Student: The target is hemerythrin from Bdellovibrionota: MTSFFSWNDSYDLGIDAMNSEHKTLIAMMNRLYEKHEQGAEFDSLKQSVEDLANYTIKHFSDEETYMESINYPELKVHKLIHADLLKKLAKHKEDFLASQTLSPMFFNFLKMWLSAHIQGIDMKYSNFKKENVA

The starting minibinder is: QFTEEEKEIFLEAMENQNPYYRVPEVFEAKLRRKAREKGGKVSPREILLEAWREFMDDMEEFLKKYQ

The predicted pose of the binder on its target:
């Protein structure tokens, strides 16, 4: 697997549990990409897409729980952003199930979304935590 | 709508030539532009949400066009 999506130190939130879940998302995306490039059949790809979607739901829930635990003041906006992402992911999954094809657009969506979300949105609760550590 | 430099960031990320680590720069630039235009008129929370939603919609439209 060559350079589809790699962890970068710029994704480090300083919060081990959240970093670990982001690394798990990256690993799942890479596994799905590898299966696709190797010509895996639809049922195998379908299972991997379902696993990724389910883990994304779990991750967002864990992240929201974390933000709640530190009294992050922008939790409501972050939840709206999560809900928006789940809707977009559900649409991509529906398109995949209907066409039985994963497109380059789907893979590019995943990597660009996650990179921008971690650094642009998640980093804000990391910065809040650093500034308000009890 | 993205600038020519921002389009190049996306194209390089799609080809894995310039790591997707720069994609957040595109979002941050949009956020800065909205803050300059709407700062003091709407809340920082509203500016953030609007910038994110526009970035995501524009990114998906770009991906539809260039794949």
């Amino acid at each position: 697997m060559t350079s589809f999506f790699s962890w970068n130190d710029s994704y480090d939130l300083g919060i081990d549990a959240m970093n670990s879940e982001h690394k798990t998302l990256i690993a799942m995306m890479n596994r799905l990409y590898e299966k696709h490039e190797q010509g895996a059949e639809f049922d195998s790809l379908k299972q991997s897409v379902e696993d990724l979607a389910n883990y994304t739901i779990k991750h967002f829930s864990d992240e929201e729980t974390y933000m709640e635990s530190i009294n992050y003041p922008e939790l409501k906006v972050h939840k709206l952003i999560h809900a928006d992402l789940l809707k977009k992911l559900a649409k991509h999954k529906e398109d995949f199930l209907a066409s039985q094809t994963l497109s380059p657009m789907f893979f590019n969506f995943l990597k660009m979304w996650l990179s921008a979300h971690i650094q642009g949105i998640d980093m804000k609760y990391s910065n809040f935590k650093k500034e308000n550590v009890a | 709508q993205f600038t020519e430099e921002e389009k190049e960031i996306f194209l390089e990320a799609m080809e894995n030539q310039n790591p997707y680590y720069r994609v957040p720069e595109v979002f941050e630039a949009k956020l800065r532009r909205k803050a300059r235009e709407k700062g003091g008129k709407v809340s920082p929370r509203e500016i953030l949400l609007e910038a994110w939603r526009e970035f995501m919609d524009d990114m998906e439209e770009f991906l539809k066009k260039y794949q």

Every structure and binding outcome discussed here comes from computational prediction rather than measurement.

Up, down or flat: predicted binding after mutating the binder's Tyr21 to Gly?

Tutor: Flat. This loop tyrosine only grazes the target's Asn8, Tyr11, Ser115 and Gln119, and glycine still brushes the last two. Binder Pro24 loses its contact with target Ser115, apparently at little cost. The starting design remains our reference.

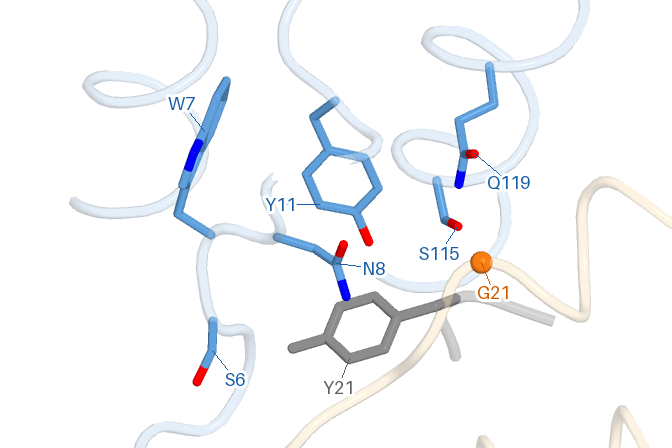
Tyr21 to Gly, with the old side chain in grey, the new residue in orange, and target residues including Asn8, Tyr11, Ser115 and Gln119 in blue. Each close-up shows one of several predicted models, with close polar atoms joined by dashes; the text follows the consensus of the predictions, so the two can differ.

Student: Does Asn18 to Asp strengthen the binder's predicted hold?

Tutor: No, it stays roughly where it was. Neither residue makes lasting contact with the target from this loop position, which may be why the added charge matters little. The mutation is not kept.

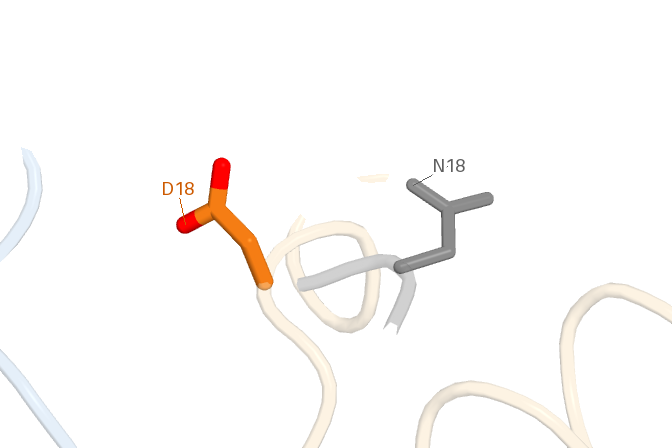
Asn18 to Asp, with the old binder laid onto the new pose and no target residue close enough to draw.

Student: If the binder carried Met14 to Lys, Tyr20 to Ala, Trp52 to Tyr and Glu60 to Asp, would predicted binding get stronger?

Tutor: No, it would weaken greatly. Lys14 loses the target's Met112, Ala20 loses Phe4, Phe5 and Ser6, and the smaller ring of Tyr52 no longer reaches Ala116 or His117. Asp60 gives up a salt bridge to target Lys88 and a hydrogen bond to His92. Any of these losses could contribute.

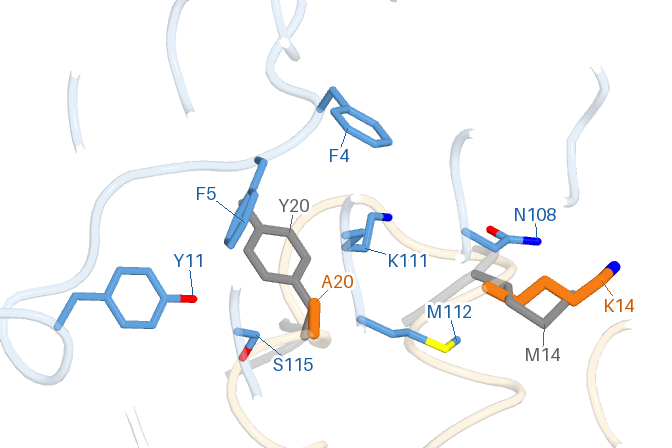
Tyr20 to Ala and Met14 to Lys, with target Phe4, Phe5, Asn108, Lys111 and Met112.

Student: Do Phe10 to Gly, Tyr20 to Leu, Phe27 to Tyr and Leu48 to Gln make a weaker binder?

Tutor: Yes, it is predicted to be far weaker. This candidate has no reliable placement on the target, so its contacts are unknown. In the reference, binder Phe10 rests on target Met112, and binder Leu48 on target Val77 and Lys124. Stripping those hydrophobic side chains may be part of the cost.

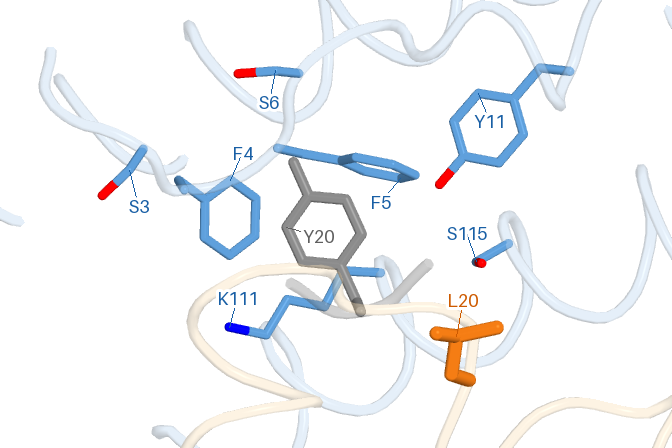
Tyr20 to Leu, laid onto the reference pose, with target Phe4, Phe5, Ser6 and Lys111.

Student: Is complex formation favoured or disfavoured by Phe27 to Tyr alone?

Tutor: Disfavoured, in the prediction. Phe27, in the binder's second helix, lies against target Gly120 and Ile121, whereas tyrosine finds no stable contact. Binder Glu28 gains a salt bridge to target Lys124, but backbone hydrogen bonds to target Lys111 and Ser115 disappear. The added hydroxyl probably suits this nonpolar patch poorly.

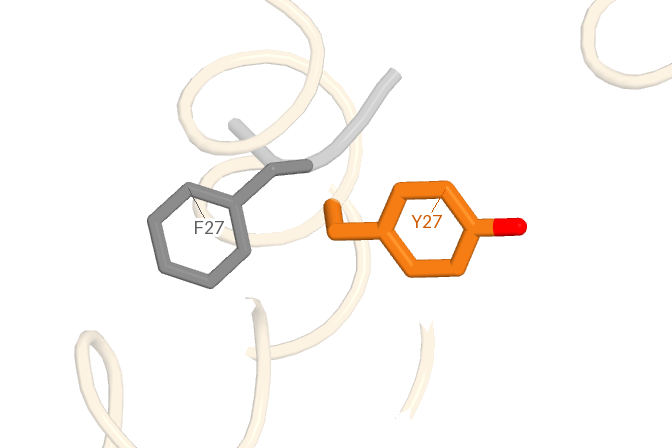
Phe27 to Tyr, with the old binder laid onto the new pose and no target residue near enough to show.

Student: In the model, do Phe10 to Tyr, Tyr20 to Phe, Leu31 to Met and Met59 to Gln tighten or loosen the complex?

Tutor: They loosen it greatly, and the binder shifts. Tyr10 leaves target Met112, Phe20 lacks tyrosine's hydrogen bonds to the backbone of target Phe5 and Ser6, and polar Gln59 loses target Phe109. Position 31 only skims target Lys124 either way. Lost packing and lost hydrogen bonds could both matter.

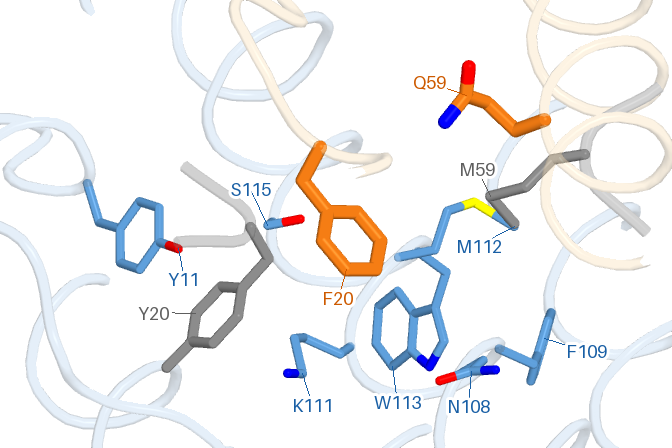
Tyr20 to Phe and Met59 to Gln, with target Phe109, Lys111, Met112 and Trp113.

Student: Does predicted binding go up, go down or stay flat after Tyr20 to Phe, Leu49 to Phe, Phe55 to Leu and Glu60 to His?

Tutor: Far down. No trustworthy arrangement emerges, so there are no new contacts to explain it. The mutations remove Tyr20's hydroxyl and Glu60's negative charge, and resize the side chains that meet target Leu80 and Ala116.

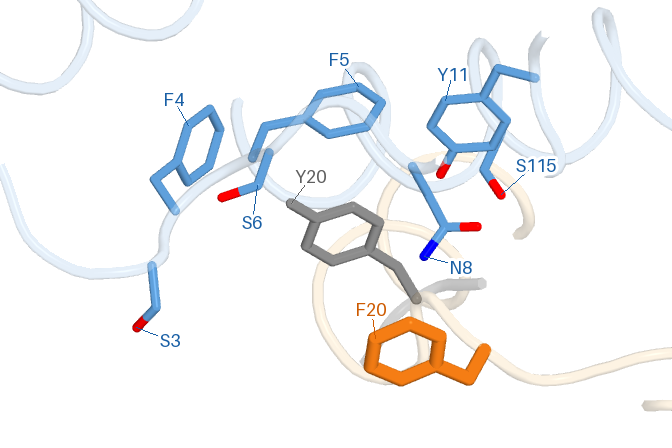
Tyr20 to Phe, laid onto the reference pose, with target Phe4, Phe5, Ser6 and Ser115.

Student: Do Asn16 to Leu, Tyr20 to Leu, Phe27 to Thr and Gln67 to Phe strengthen the hold?

Tutor: No, predicted binding gets much weaker. Again the binder cannot be placed with confidence. It gives up two aromatic rings that contact the target in the reference, but their share cannot be separated from the changes beside target Lys111 and Met105.

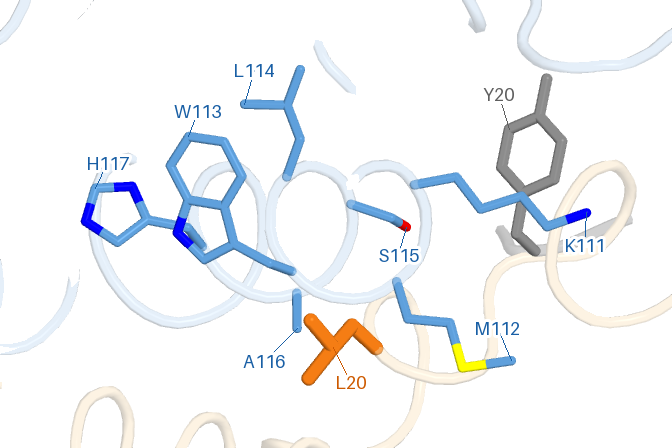
Tyr20 to Leu, laid onto the reference pose, with target Lys111 through His117.

Student: With Tyr20 to Ala, Pro24 to Val, Phe27 to Tyr and Glu60 to Asp, would binding get stronger?

Tutor: No, it would be expected to weaken. Ala20 touches only target Ala116, and Val24 loses proline's close fit against target Ser115, Ala116 and Gln119. Asp60 keeps the salt bridge to target Lys88 this time. Tyr27 again comes away from the target, and since that mutation hurts alone, it plausibly contributes.

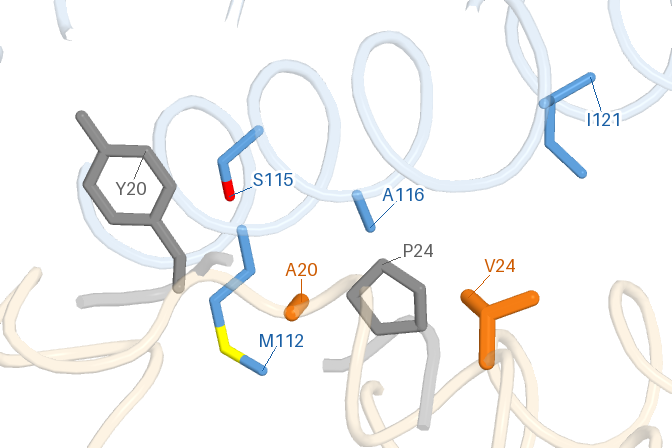
Tyr20 to Ala and Pro24 to Val, with the old binder laid onto the new pose beside target Met112, Ser115, Ala116 and Ile121.

Student: I wonder whether Leu49 to Val makes this a weaker binder.

Tutor: Not weaker, just about equivalent in the prediction. Both side chains reach target Leu80 from the third helix, so a smaller hydrophobic group seems sufficient. The reference is still the starting design.

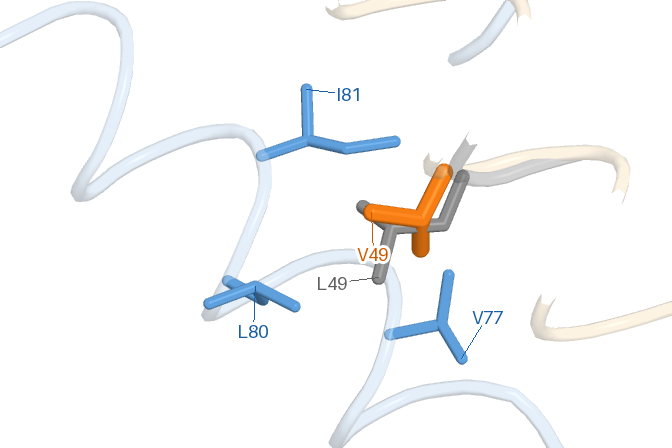
Leu49 to Val, with target Val77, Leu80 and Ile81.

Student: Is complex formation favoured or disfavoured by Tyr66 to Asn?

Tutor: Favoured, according to the model. The contacts do not explain why: neither residue, at the end of the third helix, steadily touches the target, and binder Met14 even loses its packing against target Met112. This candidate becomes the reference.

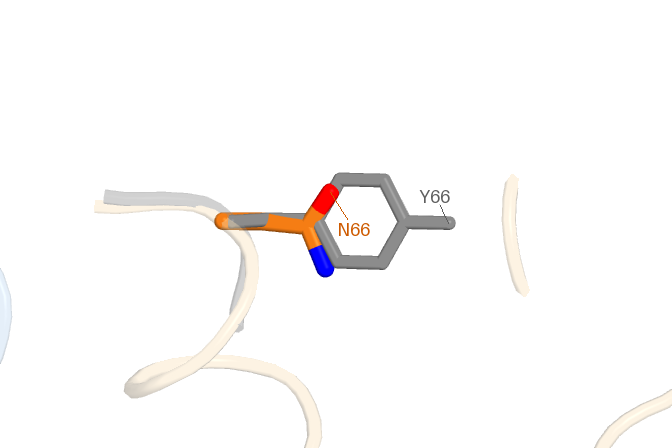
Tyr66 to Asn, with no target residue close enough to draw.

Student: Does Met14 to Tyr tighten or loosen the modelled complex?

Tutor: It loosens it. Both residues meet target Asn108 from the first helix, but binder Ala13 and Asn16 lose the hydrogen bonds they make to target Lys111 in the new reference. The bulky ring may unsettle its neighbours.

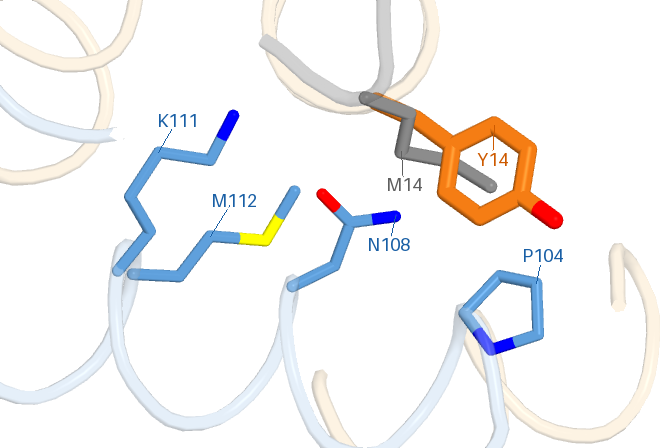
Met14 to Tyr, with target Pro104, Asn108, Lys111 and Met112.

Student: Up, down or flat: predicted binding after Met14 to Pro, Tyr20 to Leu, Glu28 to Gln and Glu60 to Ile?

Tutor: Down. Pro14 loses target Asn108 and may distort its own helix. Leu20 trades target Phe5, Ser6, Lys111 and Ser115 for Asn108 and Met112, while position 28 stays peripheral. Ile60 preserves glutamate's packing but cannot make its polar bonds to target Lys88 and His92. No single cause is isolated.

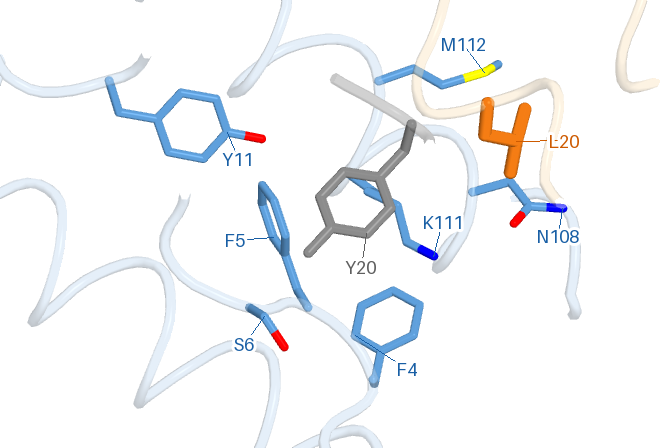
Tyr20 to Leu, with target Phe5, Ser6, Asn108, Lys111 and Met112.

Student: Does Glu60 to Ser strengthen the binder's hold?

Tutor: No, computed binding gets far weaker. From the third helix, glutamate pairs with target Lys88, hydrogen-bonds to His92 and lies against Met105 and Phe109. Serine merely brushes target Met105 and Met112, and binder Tyr20 also loses target Phe5 and Ser6. This single mutation suggests that both reach and charge matter here.

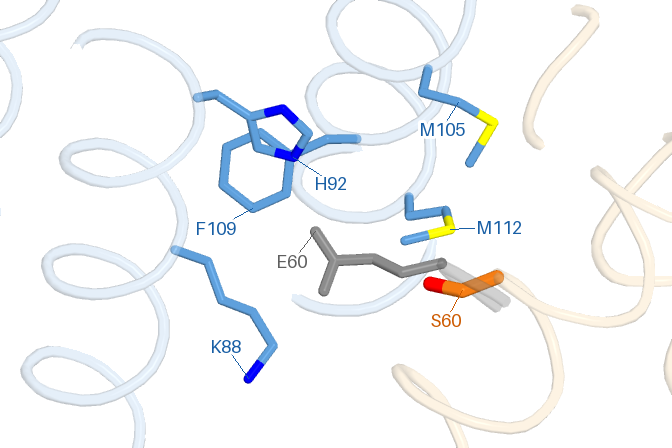
Glu60 to Ser, with target Lys88, His92, Met105, Phe109 and Met112.

Student: If the binder carried Gln17 to Pro, Tyr20 to Ala, Tyr21 to Gly and Pro24 to Gln, would predicted binding get stronger?

Tutor: Yes, it would, and this candidate becomes the reference. Where Gln17 has no lasting contact, Pro17 makes a backbone-to-backbone hydrogen bond with target Ser6. Ala20 now sits against target Asn8 and Tyr11, while binder Pro19 covers target Phe5. Gly21 and Gln24 both hydrogen-bond to target Gln119.

The loop seems to take over the tyrosine's jobs, which could explain why Ala20 is tolerated in this company. The credit belongs to the four mutations together.

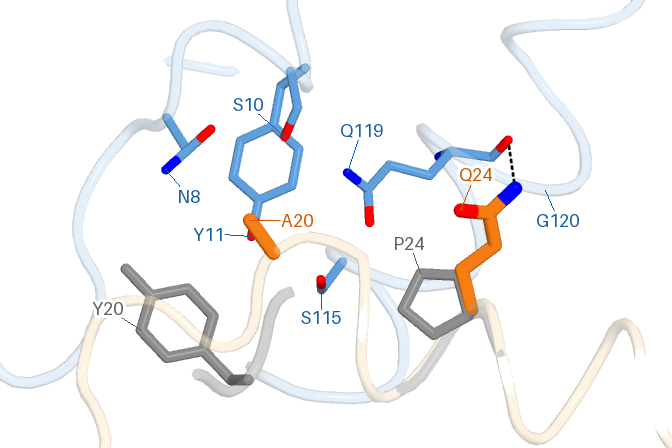
Tyr20 to Ala and Pro24 to Gln, with the old binder laid onto the new pose beside target Asn8, Tyr11, Ser115 and Gln119.

Student: Do Glu15 to Trp, Gln24 to Asn, Leu63 to Glu and Lys64 to Ile make a weaker binder?

Tutor: Yes, a far weaker one in the prediction. Leu63 nestles among target Met105, Asn108, Phe109 and Met112, and glutamate loses the last two. A charge in that oily patch is a likely cause, though not an isolated one. Asn24 moves its hydrogen bond to target Gly120, and binder Ala20 loses target Asn8 and Tyr11. Trp15 stays marginal, and Ile64 gains packing against target Met105.

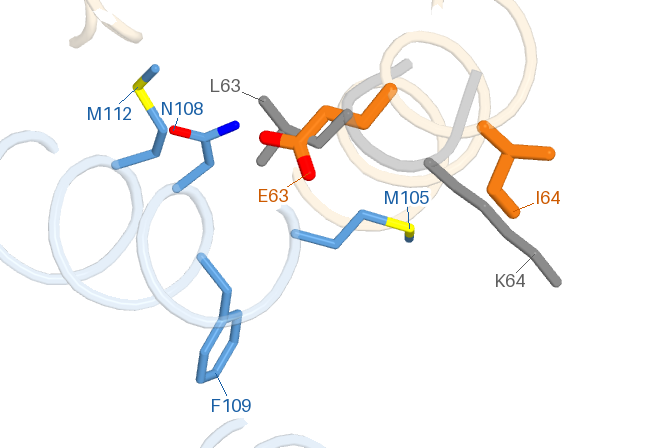
Leu63 to Glu and Lys64 to Ile, with target Met105, Asn108, Phe109 and Met112.

Student: Which design is best overall?

Tutor: The one carrying Gln17 to Pro, Tyr20 to Ala, Tyr21 to Gly, Pro24 to Gln and Tyr66 to Asn. It is predicted to bind far better than the start, with a confidently modelled interface.

Its sequence is: QFTEEEKEIFLEAMENPNPAGRVQEVFEAKLRRKAREKGGKVSPREILLEAWREFMDDMEEFLKKNQ

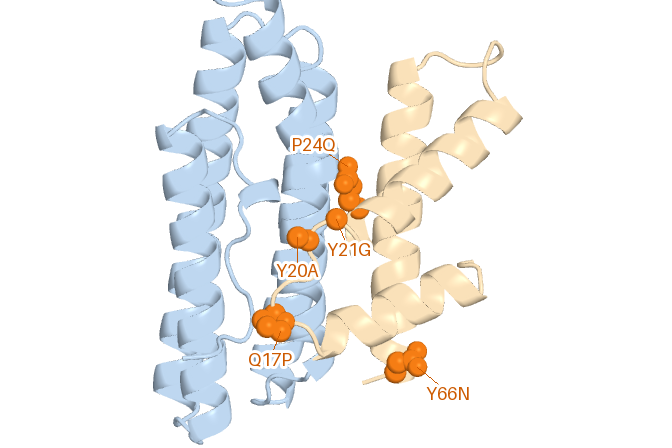
The final complex, with the target pale blue, the binder pale orange and side chains that differ from the start as orange spheres.

Student: What does this target want from a binder?

Tutor: The predictions favour a hydrophobic face on the binder's third helix, where Trp52, Phe55, Met56, Met59 and Leu63 cover target Ile81, Phe109, Met112, Trp113 and Ala116, though none is mutated alone. Alongside it, binder Arg45 and Arg53 pair with target Glu74 and Asp84, and binder Asp57 and Glu60 with target Lys88.

Single mutations support a long acidic side chain at binder position 60, phenylalanine at 27 and methionine over tyrosine at 14, while 49 accepts leucine or valine. The favoured loop uses proline and small residues, with backbone hydrogen bonds to target Ser6 and Gln119, and Gln24 beside it.

The predictions argue against serine at 60, a hydroxyl at 27, and probably polar groups at 59 or 63. They also caution against replacing Tyr20 unless the surrounding loop takes over its contacts.